Target, a bacterial RelE/StbE family mRNA interferase toxin from a type II toxin-antitoxin system: MWNRKKNISEIINQINNQSKPYQLGKTNYFLRNSNKLLHKNIRQSVLVSTLYLLVNNPNEPSLYTHKLSFRDHISSKINKKYRLIWYYSKKTPKTIILIDIGNHDNVY

Starting design, a 72-residue minibinder: MSDEKMDEILDAMFENASKGPEAVAEVVRELLEKSDDELDDDDIIRLAAFYMYINGGKPEIFKELKELLKSQ

Here is the predicted structure of the unmutated complex.
Amino acid sequence: MWNRKKNISEIINQINNQSKPYQLGKTNYFLRNSNKLLHKNIRQSVLVSTLYLLVNNPNEPSLYTHKLSFRDHISSKINKKYRLIWYYSKKTPKTIILIDIGNHDNVY
Amino acid sequence: MSDEKMDEILDAMFENASKGPEAVAEVVRELLEKSDDELDDDDIIRLAAFYMYINGGKPEIFKELKELLKSQ
Repeated sequence: MWNRKKNISEIINQINNQSKPYQLGKTNYFLRNSNKLLHKNIRQSVLVSTLYLLVNNPNEPSLYTHKLSFRDHISSKINKKYRLIWYYSKKTPKTIILIDIGNHDNVY
Repeated sequence: MSDEKMDEILDAMFENASKGPEAVAEVVRELLEKSDDELDDDDIIRLAAFYMYINGGKPEIFKELKELLKSQ
């Protein structure tokens, strides 16, 4: 089951079906951009481990989580090249809204 | 540790997950002995998080593998 290639929505749904402190939401932009990268530039296992760490503890040191200067956007490390951009939902408690996957060289 | 080595370890961990956490820790150790790479604390956390995810998200699974990997 794990080694079947999944799209971004399937990954988010599987994580949200497990017991953990945070739930994941996403923007339409996130879905489009991350699906371009998944299975090409970013392995499923790497993205899953990142998202799972995030929903269990956004401040986990290995994520190098930090606020960006724009609004309430927050960056967490996926790997050397890529960063996950997100924010805490103001409307729904205990919810992380995924916005983008950006290349580290582009300031994230 | 390199992104490519981490991917290799995560794939091997998945392939051996049904054998239990001690077998998984041994496979990780064997892969590291074949190279000059070492696990730092951040690496251990990512491996334990992945293992917990593939085993249904139970927190005791995370702690069990984390301790096995640190005892190396």

The site centres on the target helix that carries S45, V46, V48, S49, T50, Y52 and L53. Binder helix 3 lies against it and reaches target Q14, I15 and Q18. Binder helix 1 presents acidic side chains to a basic region around target R43, K77 and K80. All structures and outcomes here are computed predictions, untested by experiment.

## Mutant 1: Y53L/I54L

Y53L/I54L is predicted to bind about as tightly as the starting design. On binder helix 3, L53 keeps contact with target W2 and Y52 but loses the tyrosine's reach to Q14, I15, Q18 and V48. L54 meets target W2, as isoleucine does. New contacts elsewhere, with target K80 and Y64, may offset the loss. The start remains the working design.

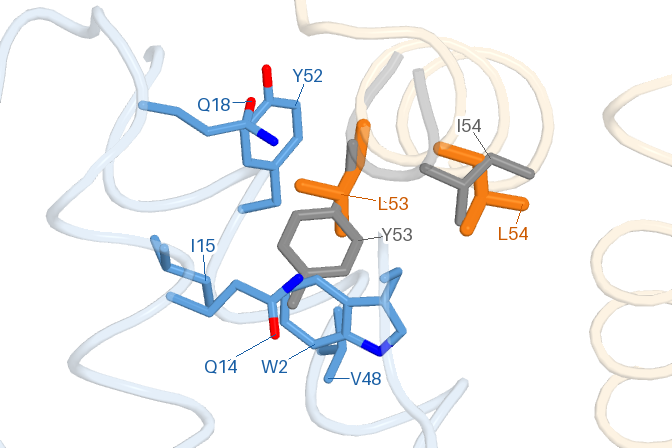
Y53L/I54L near target W2, Q18 and Y52, with old side chains gray, new ones orange and target residues blue. The close-ups each come from a single predicted structure, whose polar contacts are dashed; the text counts only contacts that most of the models share.

## Mutant 2: L10F/R46S

L10F/R46S leaves predicted binding essentially unchanged and is not kept. F10, on binder helix 1, still rests against target S45. On helix 3, serine gives up the arginine's contacts with target T50, L53, S62 and K77, making only a backbone hydrogen bond to S49. The binder shifts and forms new salt bridges to target R43, K77 and K80, which may compensate.

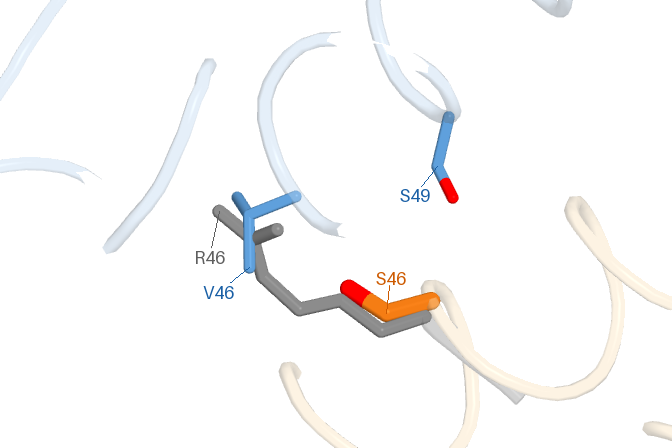
R46S beside target V46 and S49, with the old binder laid onto the new pose.

## Mutant 3: F50D/Y53M

With F50D/Y53M, the design is predicted to bind more weakly. No reliable pose emerges. In the working design, F50 covers target W2 and S45, and Y53 lies among I15, V48 and Y52. Removing both rings and putting a charge against a largely nonpolar surface probably explains the decline.

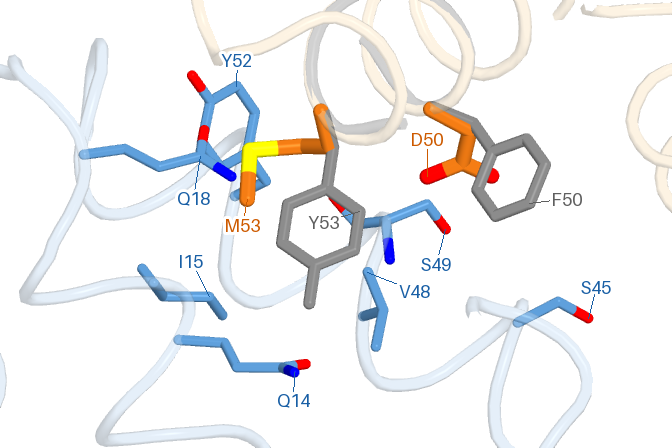
F50D/Y53M laid onto the earlier pose, near target I15, S45, V48 and Y52.

## Mutant 4: Y53F/G57N

Predicted binding holds roughly level with Y53F/G57N, so the working design stays. Binder F53 retains the ring's packing but loses the hydrogen bond to target Q14. In the following loop, N57 trades a backbone bond to target Q18 for hydrogen bonds to S19 and Y52. Either the tyrosine hydroxyl matters little or the asparagine makes up for it.

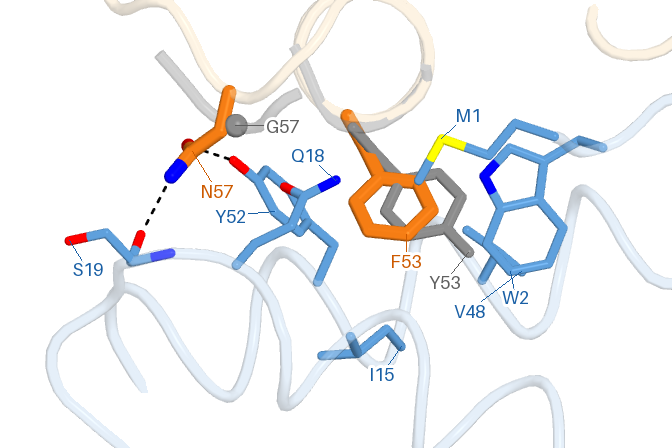
Y53F/G57N among target I15, Q18, S19 and Y52.

## Mutant 5: R46W/A49S

R46W/A49S is predicted to bind much more tightly and becomes the working design. In place of the arginine's mostly polar contacts, binder W46 spreads over target T50, L53, S62, L63, K77 and I78 and hydrogen-bonds to target S49. The binder's own S49 exchanges alanine's contact with target L53 for a hydrogen bond to E60. The pose shifts, and binder E4 gains a salt bridge to target R43 while binder D11 loses its own. Broader packing may help, but neither replacement can be credited alone.

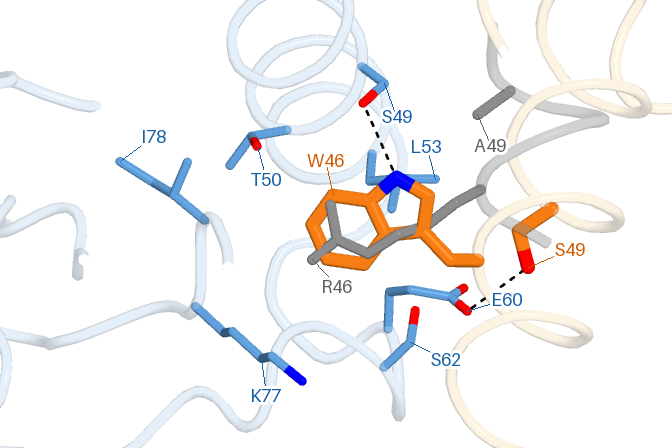
R46W/A49S against target S49, T50, L53, E60 and S62.

## Mutant 6: D7E/I54L

Adding D7E/I54L gives a design predicted to bind more tightly, and both replacements carry forward. Binder D7 hydrogen-bonds to target S45, whereas the longer E7 forms a salt bridge with R43, touches V46 and hydrogen-bonds to N79. Position 54 leaves target Y52 and only grazes W2. As the pose adjusts, binder D3 pairs with target K77. Glutamate's extra reach is a plausible cause, though it is not tested separately.

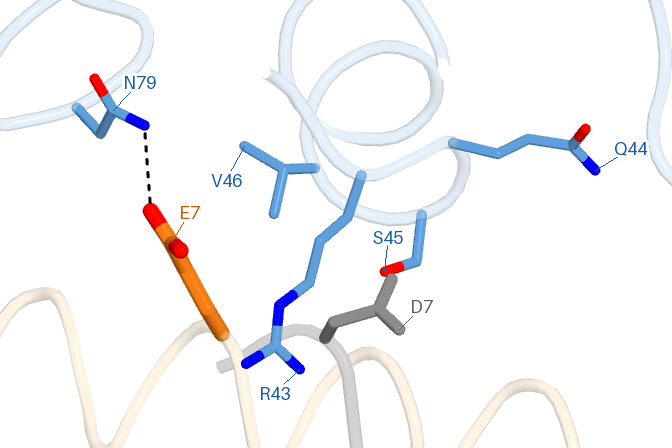
D7E beside target R43, S45, V46 and N79.

## Mutant 7: D11T/L54V

D11T/L54V is predicted to bind much more weakly. On binder helix 1, T11 preserves the hydrogen bond to target S45 but lacks the charge for aspartate's salt bridge to R43. V54 picks up target Y52. The pose moves, breaking the links from binder D3 and E7 to target K77 and N79, respectively, so a loosened polar network may be responsible.

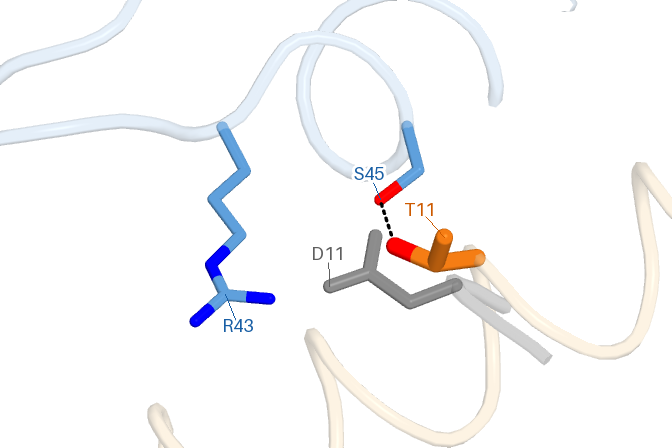
D11T next to target R43 and S45.

## Mutant 8: E7D/S49T

For E7D/S49T, the prediction is far weaker binding. The mutant cannot be placed with confidence. In the working design, E7 spans target R43, V46 and N79, while binder S49 merely brushes target Y52 and L53. Shortening the acid could break that span, and a branched threonine may also suit helix 3 poorly.

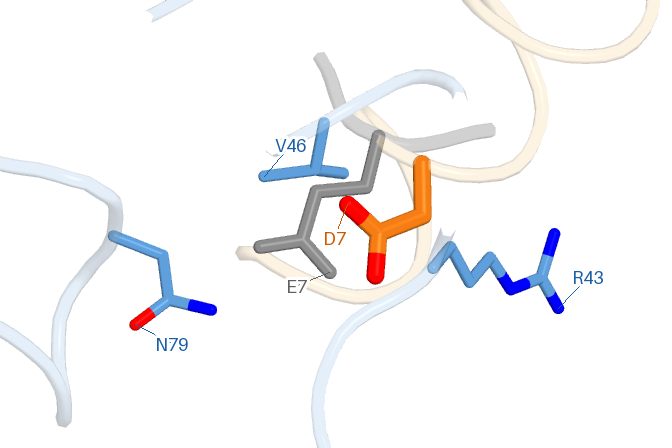
E7D near target R43, V46 and N79.

## Mutant 9: D3N/E7S

The D3N/E7S mutant is expected to bind much more weakly. Its position on the target is uncertain. The replacements neutralize the helix 1 acids that pair with target K77 and R43, suggesting that neutral polar groups are not enough for this basic patch.

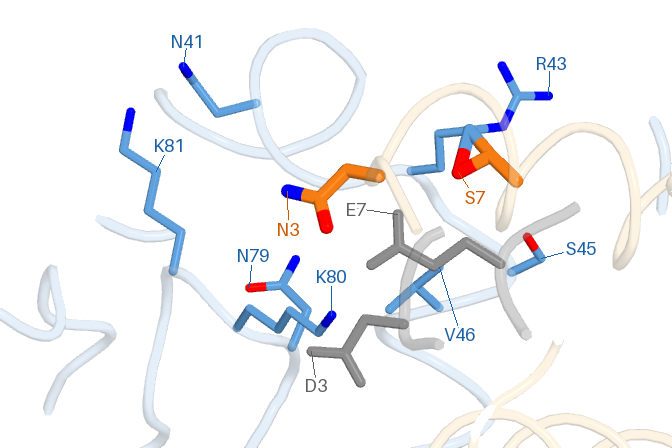
D3N/E7S near target R43, V46, N79 and K80.

## Mutant 10: L10I/D11E

Predicted binding weakens sharply with L10I/D11E. Binder E11 keeps aspartate's bonds to target R43 and S45, but I10 sits against S45 instead of leucine's partners, target V46 and S49. The binder shifts and loses the salt bridge to target K77 and the hydrogen bond to N79. Even conservative changes of shape seem able to pull helix 1 out of alignment.

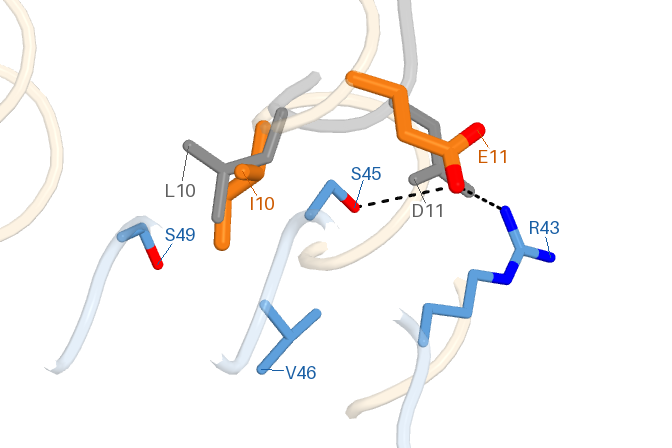
L10I/D11E against target R43, S45, V46 and S49.

## Mutant 11: W46Q/G56H

W46Q/G56H is predicted to bind far more weakly. Binder Q46 still hydrogen-bonds to target S49 and touches L53, but gives up tryptophan's contacts with T50, S62 and L63. Loop position 56 only skims target Q18 before and after. Lost contacts at 46 are a likely cause, although the loop may also need glycine's flexibility.

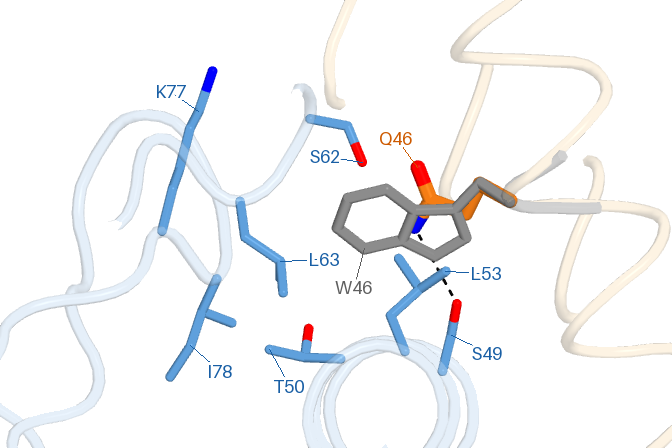
W46Q among target S49, T50, L53, S62 and L63.

## Mutant 12: L10P/D11A

With L10P/D11A, the design is modelled to bind much more weakly. It finds no dependable placement. Alanine cannot make binder D11's bonds to target R43 and S45. Proline removes the leucine lying against target V46 and S49 and probably distorts helix 1, since it lacks a backbone amide hydrogen.

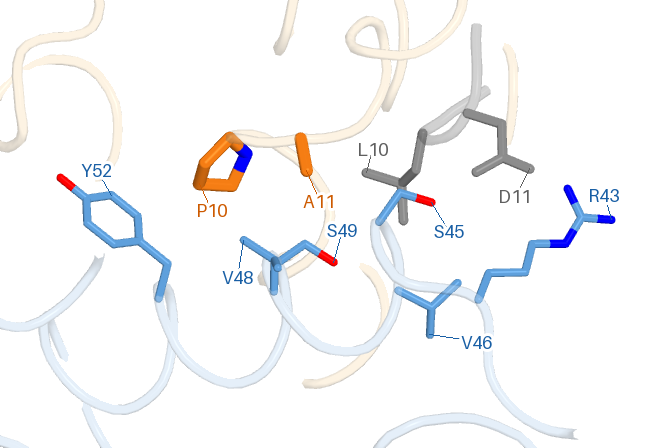
L10P/D11A laid onto the earlier pose, near target R43, S45, V46 and S49.

## Mutant 13: F50Y/Y53M

F50Y/Y53M brings a large drop in predicted binding. The bound arrangement is unresolved. In the working design, F50 nestles against target S45, V48 and S49, where an added hydroxyl may not fit. Methionine removes the ring that meets target I15, V48 and Y52. Because leucine at 53 is tolerated in mutant 1, ring loss alone is a doubtful explanation.

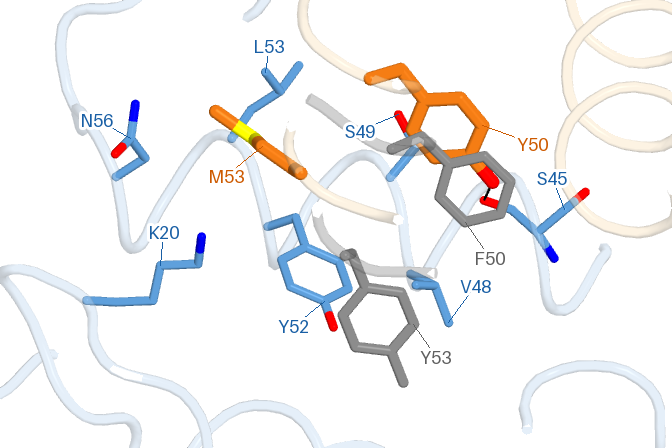
F50Y/Y53M near target S45, V48, S49 and Y52.

## Mutant 14: E7R/E8K

E7R/E8K is predicted to bind much more weakly. No trustworthy pose results. Binder E7 otherwise forms a salt bridge with target R43, and E8 lies at the edge of that same residue. Reversing both charges probably makes helix 1 repel the patch.

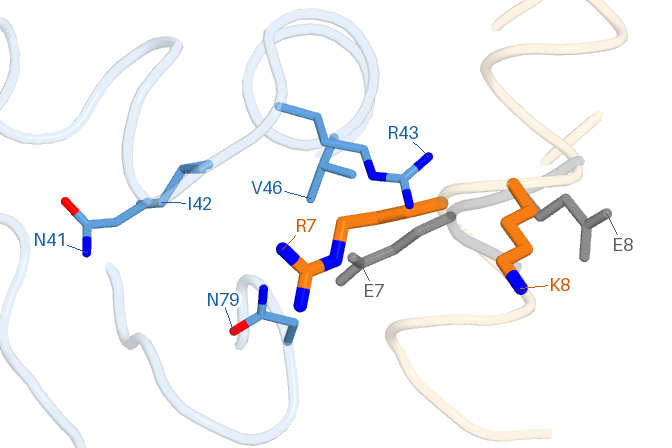
E7R/E8K laid onto the earlier pose, beside target R43, V46 and N79.

## Mutant 15: F14W/E38G

Binding is computed to be far weaker for F14W/E38G. Binder F14 contacts target W2 and N3, while the bulkier W14 meets Q44 instead. Further along helix 1, links to target S49, K77 and N79 are lost, hinting that the larger ring disturbs the fit. Loop position 38 has no lasting target contact in either form, though glycine could affect the binder's fold.

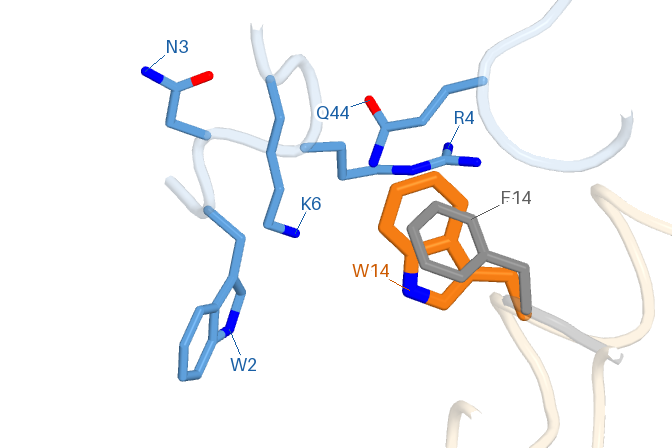
F14W near target W2, N3 and Q44.

## Mutant 16: D3P/D42E

D3P/D42E is expected to bind much more weakly. Binder P3 loses aspartate's salt bridge to target K77 and its contacts with N79 and K80. On helix 3, E42 no longer sits close to the like charge of target E60, but gains no stable partner. Losing the helix 1 anchor probably outweighs any relief from repulsion.

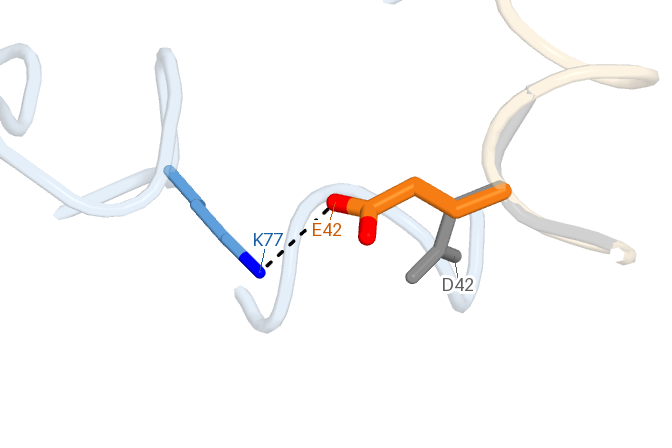
D42E with target K77, the old binder laid onto the new pose.

## Mutant 17: S18D/W46R

S18D/W46R is predicted to bind more tightly and becomes the working design. Binder R46 hydrogen-bonds to target T50 and S62, where tryptophan only packs, and keeps the bond to S49 and the contact with L53. Binder position 18, in a loop, makes no persistent target contact either way. Arginine may suit these hydroxyl groups in the current pose, but an indirect effect of D18 cannot be excluded. The result also cautions against attributing mutant 5's gain to tryptophan alone.

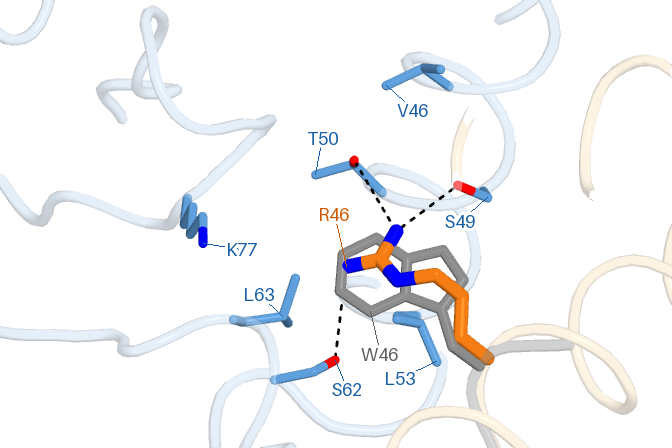
W46R among target S49, T50, L53 and S62.

## Mutant 18: E7I/D11Y

With E7I/D11Y, the design is predicted to bind far more weakly. Binder I7 still touches target R43 but cannot pair with its charge, and Y11 only brushes target W2. The acids' bonds to target R43, S45 and N79 disappear and the binder adopts a different pose, which suggests that these residues help orient it.

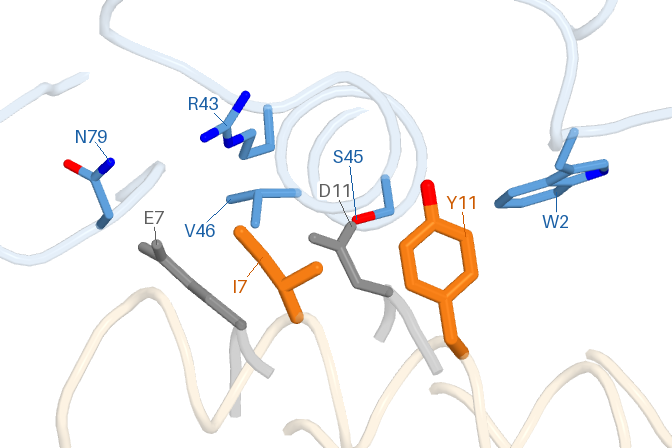
E7I/D11Y near target W2, R43, S45 and N79.

## Final design

The best design overall is mutant 17: MSDEKMEEILDAMFENADKGPEAVAEVVRELLEKSDDELDDDDIIRLASFYMYLNGGKPEIFKELKELLKSQ

It differs from the start by D7E/S18D/A49S/I54L, with position 46 back to arginine. It is predicted to bind much more tightly than the start, and its interface is modelled with confidence.

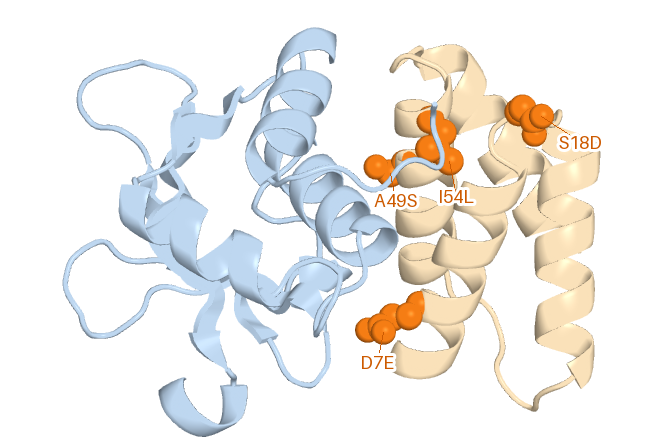
The final complex, with the target pale blue, the binder pale orange and side chains that differ from the start as orange spheres.

## What the target favors

On binder helix 1, the predictions favor an acidic face with side chains of particular lengths: aspartate at 3 for target K77, glutamate at 7 for target R43 and N79, and aspartate at 11 for target R43 and S45. Binder L10 and F14 supply the packing alongside. Once this arrangement forms, every mutant that neutralizes, reverses or reshapes it is predicted to bind much more weakly, although the replacements always come in pairs.

On helix 3, the predictions favor a long side chain at 46 that hydrogen-bonds to target S49 and also reaches T50 and S62. Arginine and tryptophan both do so, and glutamine falls short. Serine breaks even only in an early, shifted pose with other salt bridges. Binder F50, M52 and Y53 cover the surface around target V48 and Y52, with leucine or phenylalanine at 53 tolerated in the starting background. Binder D18, S49 and L54 accompany gains, but the final contacts do not explain their roles.

The changes to avoid, on these predictions, are positive charge facing target R43, loss of the helix 1 acids, proline in that helix, extra bulk at 14, and a more polar residue at 50 combined with methionine at 53.